# Designing a minibinder against a Halostella universal stress protein

The surface covered by this binder centres on a strand near the C-terminus of the target, a universal stress protein from Halostella. It extends to nearby helices and a glycine-rich loop. The binder is a miniprotein of 68 residues.

Target sequence, possibly one domain of the protein: MLYLVGTDSVHTSADICDYLESRLDGDDVVGIAVVESGGGTAERDRREALNVLRVRLSAVATVGTAVRNGTVAEELREAIAERDADELVVCSRRGGPGANLGPGGSVGDLIADPPLPVTVVPRSP

Starting binder sequence: SNRVILETGGKLITVPADFDTLLEVLEYLPNVPVKIYASEAERDLAEAAVREFYKYSPKNLEIEIIVQ

Predicted starting complex, target first:
């Protein structure tokens, strides 16, 4: 299967890997991180997040990664279609009021109207 | 390994058996009917999450729990 993994941070990537490491066996993984506003810091952070996927999952899967620019939900929908992905894997965003639930930056839009099967992985503290 | 499956609008969402994650997913959903498929082992967790959701959510989401 081809799993498309959406991530934005090392913490998110680590939680996704904690879930996926025991569930993959020669599958394909494409990690996508989205930069919503310009800035070298944001792009660097996204590349670091994707590197966690490469390091931890390459023993159990074929891992590709890409950074995209735009709105998280739109770029993930486009990547899903472009790659013909079988499943989306994202992490829970459980946080305080207003955390990650805002417009344009939330995976909640994909959970609300999923284009394919979605797995929502728990977030560790 | 234990998980629940939510079905809404003909699409599937898999949630590992985790109360806070299931509650969060319910909060994202539009006001369309939802089925939650759970085994006996996850039944209590699914029921507790739905009960908590109804306490605090302004949504009037129609939810059916199906034990398999």
């Amino acid at each position: 299967m081809l799993y498309l993994v959406g991530t934005d941070s090392v913490h998110t990537s680590a939680d996704i890997c904690d879930y996926l490491e025991s569930r993959l066996d020669g599958d394909d993984v494409v990690g996508i991180a989205v930069v919503e506003s310009g800035g070298g810091t944001a792009e660097r952070d996204r590349r670091e997040a994707l590197n966690v996927l490469r390091v931890r999952l390459s023993a159990v899967a074929t891992v590709g990664t890409a950074v995209r620019n735009g709105t998280v939900a739109e770029e993930l929908r486009e990547a899903i279609a472009e790659r013909d992905a079988d499943e989306l894997v994202v992490c829970s965003r459980r946080g305080g009021p207003g955390a990650n639930l805002g417009p344009g930056g939330s995976v909640g839009d994909l959970i609300a109207d999923p284009p394919l099967p979605v797995t929502v992985v728990p977030r560790s503290p | 390994s234990n998980r629940v499956i939510l079905e809404t609008g003909g699409k599937l969402i898999t949630v590992p058996a985790d109360f806070d994650t299931l509650l969060e997913v319910l909060e994202y959903l539009p006001n369309v009917p939802v089925k939650i498929y759970a085994s006996e082992a996850e039944r209590d967790l699914a029921e507790a999450a739905v009960r908590e959701f109804y306490k605090y959510s302004p949504k009037n989401l129609e939810i059916e729990i199906i034990v398999q």

The structures and the effects of all substitutions are computed, not measured. Each mutant is compared with the parent sequence, meaning the best design up to that point.

In the starting model, the binder's second strand pairs with the target's Val118 and Val120 through backbone hydrogen bonds. The binder's first helix lies alongside, reaching the target's loop at Ser92 to Arg94 and its helix at Gly108 and Ile111.

## The first helix and the neighbouring strands

The first mutant is T21L. The binder's Thr21, in the first helix, rests against the target's Val120. The mutant is predicted to bind much less strongly than the parent sequence, which is retained. No reliable bound arrangement emerges. Leucine might seem a natural partner for valine, but it is longer than threonine and lacks its hydroxyl, so it may fit poorly beside the paired strands.

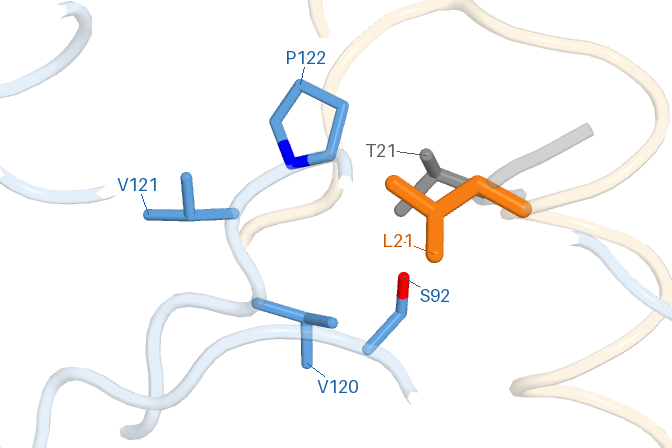
T21L near the target's Ser92, Val120, Val121 and Pro122, with the old side chain in gray, the new one in orange and target residues in blue. Each close-up shows one of several predicted models, with close polar atoms joined by dashes; some don't hold up in repeat predictions, and the text doesn't count them.

T21W replaces the same threonine, next to the target's Val120, with tryptophan. Predicted binding falls sharply, and the parent sequence stays. Again the binder cannot be placed with confidence. Together, the leucine and tryptophan mutants suggest that this site has little room for a larger hydrophobic group.

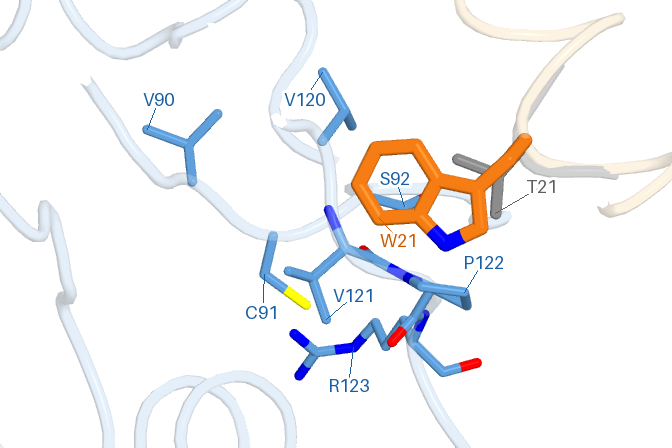
T21W laid onto the parent's pose, near the target's Val90 to Ser92 and Val120 to Arg123.

Next comes R3E/I13V/A48R/Y54R. The binder's Arg3 hydrogen-bonds to the target's Tyr19 but sits near its like-charged Arg23. The binder's Ile13 grazes the target's Ile111, Val118 and Val120, while Ala48 and Tyr54, in the binder's second helix, make no lasting contact. This mutant is a stronger predicted binder and becomes the parent sequence.

Glu3 keeps the hydrogen bond and forms a salt bridge with the target's Arg23. Val13 makes much the same light contacts, also brushing the target's Pro114, and neither new arginine engages the target. Turning repulsion into attraction is a plausible source of the gain, although no mutant separates the four substitutions.

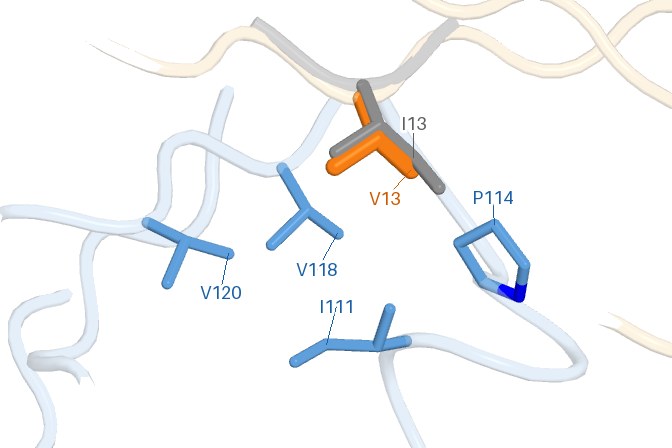
I13V among the target's Ile111, Pro114, Val118 and Val120.

D20E lengthens an acidic side chain in the binder's first helix. Asp20 formed a salt bridge with the target's Arg94 in the starting model but has no persistent partner in the current parent. The substitution strongly disfavors predicted binding and is dropped. Glu20 has no persistent partner either, so the contacts do not explain the loss.

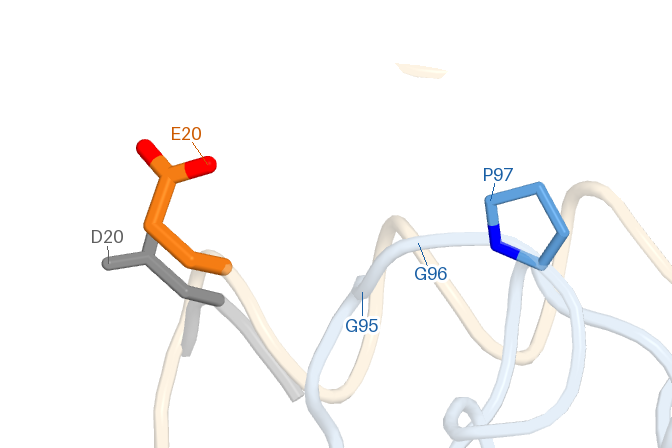
D20E beside the target's Gly95, Gly96 and Pro97.

D20I/Y28D changes the same aspartate together with the binder's Tyr28, which lies against the target's Gly108 and Ile111. The mutant is expected to bind far more weakly than the parent sequence, and neither substitution is kept. The model finds no dependable complex. An aromatic ring can cover the flat surface a glycine leaves exposed, whereas aspartate brings a charge and little covering area. That may account for the loss, but position 20 has already proved sensitive by itself.

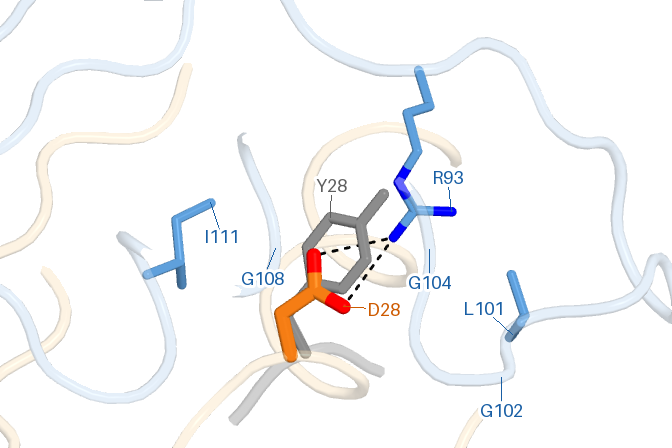
Y28D near the target's Arg93, Leu101, Gly108 and Ile111.

## The paired strand and its surroundings

T14A/P30A trims two binder residues. Thr14 makes backbone hydrogen bonds with the target's Val118 and Val120 and leans on its Thr119, while Pro30 touches its Ala112. Computed binding drops steeply, leaving the parent sequence in place.

Ala14 preserves the contacts of the threonine, but Ala30 only skims the target's Ala112. Elsewhere, the binder's second strand gains packing against the target's Leu116, Val118 and Val120. Meanwhile the Glu3 salt bridge disappears, the binder's Pro16 leaves the target's Tyr19, and its Asp18 leaves the target's Pro122. Threonine favors strand geometry and proline stiffens a loop, so either replacement could let the binder shift.

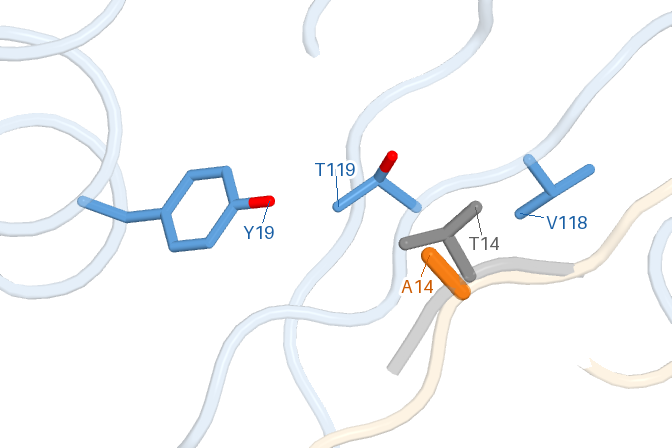
T14A near the target's Tyr19, Val118 and Thr119.

F19L alters the binder's Phe19, a first-helix residue with no regular target contact. Set against the parent sequence, the mutant is a weaker predicted binder and is discarded. Leu19 also stays clear of the target. The effect may be indirect, perhaps through the packing that positions the helix.

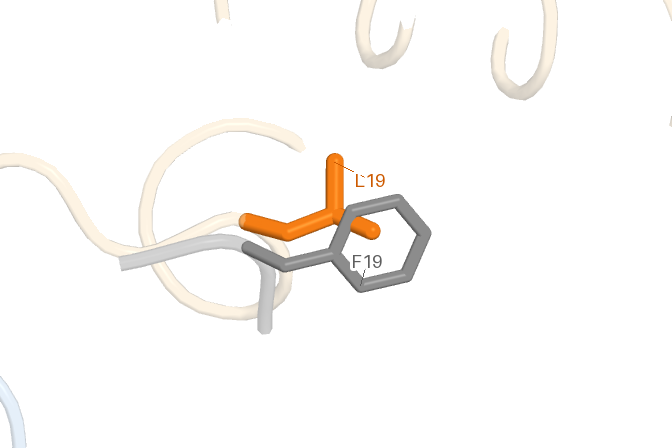
F19L, with no target residue close enough to be drawn.

T21L now returns on the parent carrying R3E/I13V/A48R/Y54R, where the binder's Thr21 still meets the target's Val120. It heavily disfavors binding in the prediction and is not adopted. As before, no convincing complex forms, which suggests that the difficulty is local to position 21.

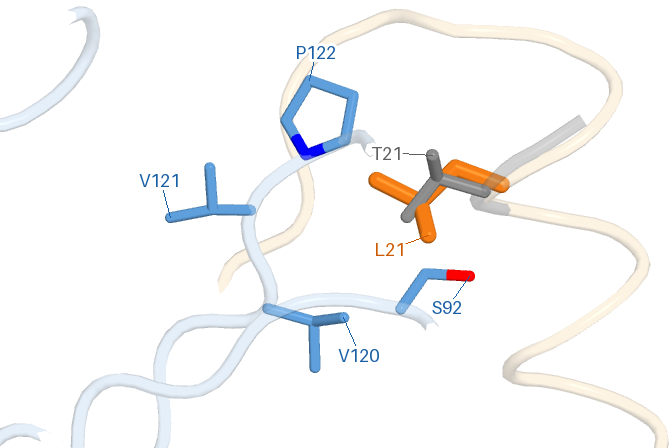
T21L in the newer parent, near the target's Ser92, Val120, Val121 and Pro122.

T8Q changes a residue in the binder's first strand that has no sustained contact with the target. The mutant is predicted to bind more strongly and takes over as the parent sequence. Gln8 makes no sustained contact either, but the binder's Lys11 gains a salt bridge with the target's Asp113. The substitution may help by adjusting how the neighbouring strand presents that lysine.

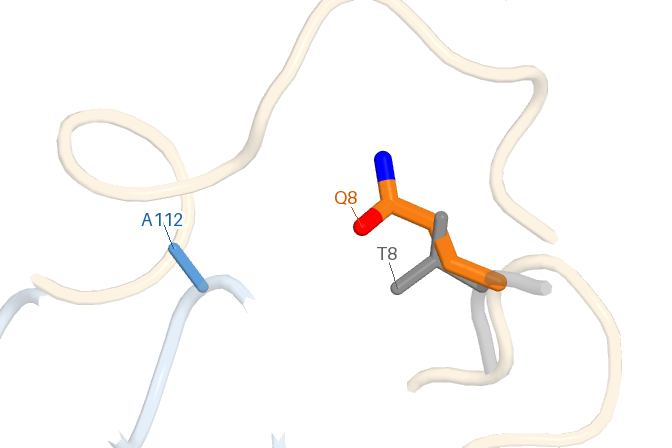
T8Q with the target's Ala112.

In E3D/D18H, the binder's Glu3 starts out engaged with the target's Tyr19 and Arg23, and its Asp18 sits against the target's Pro122. Predicted binding rises, and both substitutions pass into the parent sequence.

Asp3 retains the hydrogen bond and salt bridge, His18 remains on the target's Pro122, and the binder's Pro16 gains contact with the target's Val121. A shorter acid may draw the surfaces together, or the histidine ring may suit the proline better. Their contributions cannot be separated here.

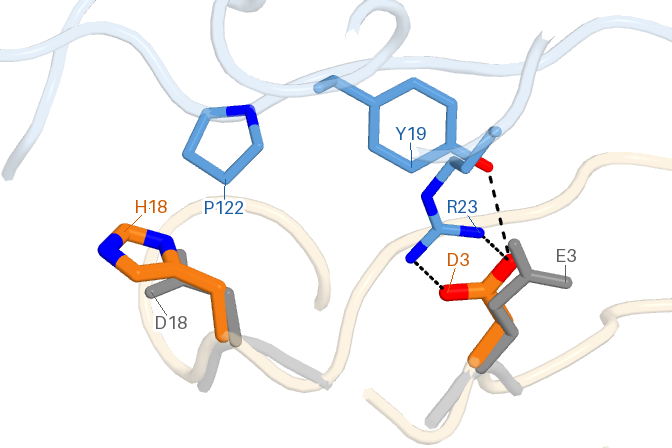
E3D/D18H with the target's Tyr19, Arg23 and Pro122.

## The strand and helix faces

K11R/L12F/V13T/V25F alters four contacting binder residues. Lys11 meets the target's Asp113 and Pro114, Leu12 forms a backbone hydrogen bond with its Val118, Val13 now packs against its Ile111, and Val25 touches its Val120. The mutant is a far weaker predicted binder, so the parent sequence stands. Its position on the target is uncertain. The phenylalanines may crowd the interface, and threonine adds polarity to a nonpolar contact, but no single substitution can be blamed.

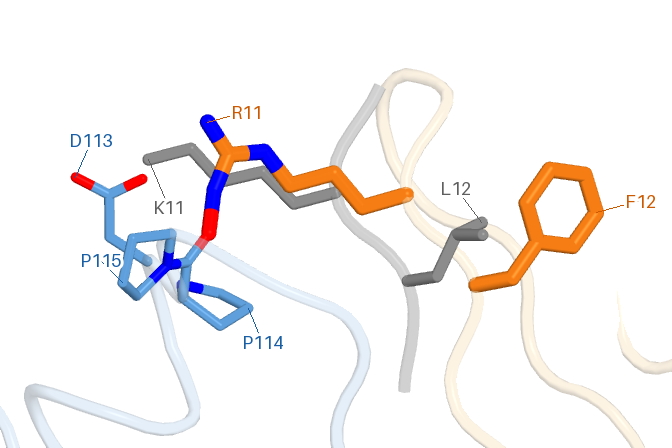
K11R/L12F near the target's Asp113, Pro114 and Pro115.

V13D changes only the binder's valine that contacts the target's Ile111. It strongly disfavors computed binding and is rejected, with no trustworthy complex to inspect. Aspartate is a poor strand former, and here its charge would probably be buried among nonpolar side chains without a partner.

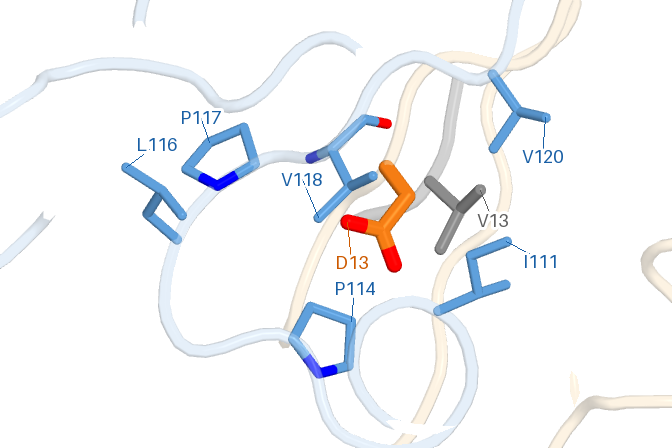
V13D laid onto the parent's pose, near the target's Ile111, Pro114, Leu116, Val118 and Val120.

P16L/T21P removes one binder proline and introduces another. Pro16 lies against the target's Tyr19, Val121 and Pro122, and Thr21 against its Val120. The mutant is expected to bind much less strongly than the parent sequence and is set aside.

Leu16 gains a backbone hydrogen bond with the target's Val120 but loses its Val121, while Pro21 contacts the target's Pro122 instead of Val120. The binder's Asp20 picks up the target's Arg94, and its Asp3 loses the hydrogen bond to the target's Tyr19. The new contacts apparently do not make up for the disturbed fit, to which either substitution may contribute.

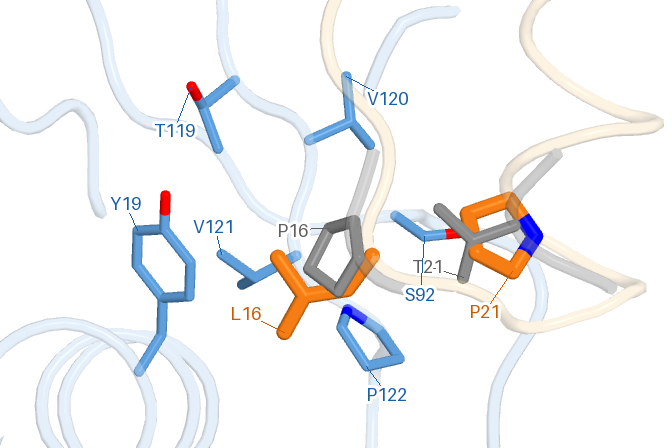
P16L/T21P near the target's Tyr19, Ser92 and Thr119 to Pro122.

L23H/E24L/E27M/L29V runs along the binder's first helix into the following loop. Glu24 packs against the target's Ser92 and Arg93, hydrogen-bonding to the serine and to the arginine's backbone. The binder's Leu23 has no stable contact, and its Glu27 and Leu29 just brush the target's Gly98 and Ile111, respectively. Predicted binding is far lower, and the parent sequence is unchanged.

Leu24 touches the target's Ser92 and Leu101, but its side chain cannot form hydrogen bonds. His23 and Met27 do not engage the target, Val29 still brushes its Ile111, and the binder's Val13 loses its packing there. Losing the glutamate's polar anchor is a likely cause, though the other substitutions may share responsibility.

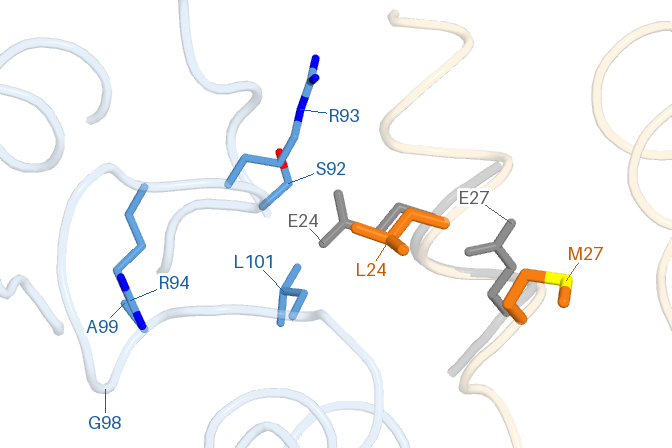
E24L/E27M near the target's Ser92, Arg93, Arg94, Gly98 and Leu101.

## The strand edge and the adjoining loop

D3R/K11S/V13I/T14P replaces the binder's Asp3 and Lys11, salt-bridged to the target's Arg23 and Asp113. It also changes the binder's Val13, against the target's Ile111, and Thr14, paired with its Val118 and Val120. The mutant is a much weaker predicted binder and is not carried forward.

No credible bound structure results. Arg3 and Ile13 were present at the start, so they seem unlikely to prevent docking on their own. Proline lacks the backbone NH needed for full strand pairing, making T14P a leading suspect, probably compounded by the removal of the salt-bridging residues.

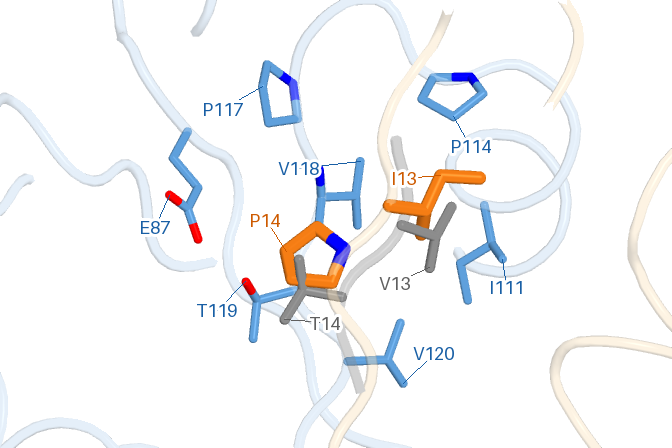
T14P/V13I laid onto the parent's pose, near the target's Ile111, Pro114 and Pro117 to Val120.

H18F replaces the binder's histidine resting on the target's Pro122. It disfavors predicted binding, and His18 is kept. Phe18 contacts the same proline, so the contacts leave the decline unexplained. A polar side chain may simply suit this loop position better.

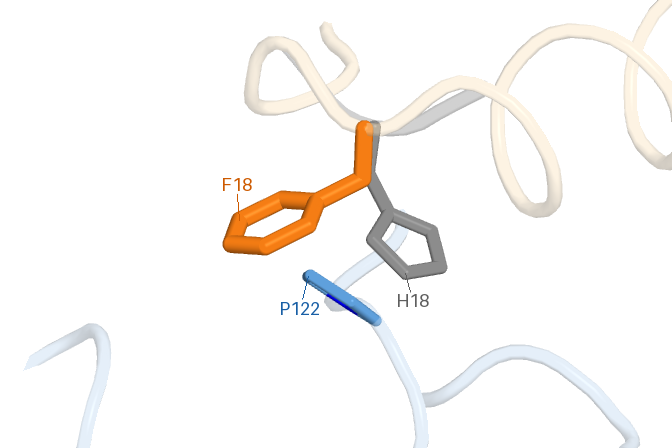
H18F beside the target's Pro122.

## What the target's surface favors

The best design overall is the parent sequence established by E3D/D18H, differing from the start by R3D/T8Q/I13V/D18H/A48R/Y54R. It is predicted to bind far better than the starting binder, and its interface is modelled with confidence.

Final binder sequence: SNDVILEQGGKLVTVPAHFDTLLEVLEYLPNVPVKIYASEAERDLAERAVREFRKYSPKNLEIEIIVQ

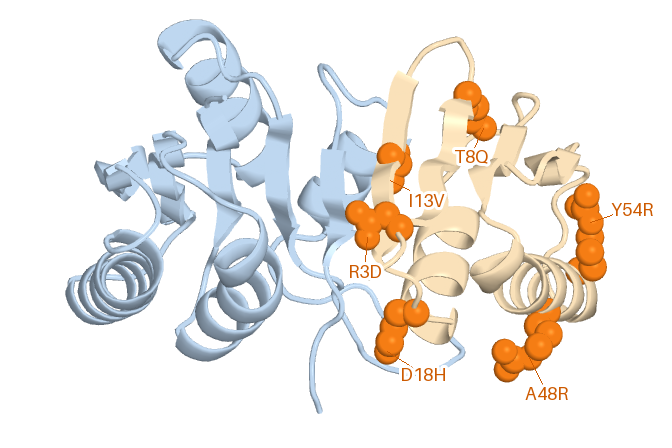
The whole final complex, with the target in pale blue, the binder in pale orange and side chains that differ from the start as orange spheres.

The predictions favor a binder whose residues 12 and 14 pair with the target's Val118 and Val120, with a nonpolar, branched residue at 13 facing its Ile111. Compact Thr21 and Val25 on the binder cover the target's Val120. Around this centre, the favored designs keep Pro16 against the target's Tyr19, Val121 and Pro122, Tyr28 against its Leu101, Gly108 and Ile111, and Pro30 against its Ala112. Apart from positions 13 and 21, these packing residues were changed only in combination, so their individual importance is less certain.

At the rim, the predictions favor complementary polar groups on the binder: an acid at 3 for the target's Tyr19 and Arg23, Lys11 for its Asp113, and Glu24 for its Ser92 and Arg93. They also prefer histidine to phenylalanine at binder position 18, and favor Gln8, Phe19 and Asp20 despite little direct contact. They argue against bulky residues at 21, aspartate at 13, glutamate at 20 and, more tentatively, proline at 14 or a positive charge facing the target's Arg23.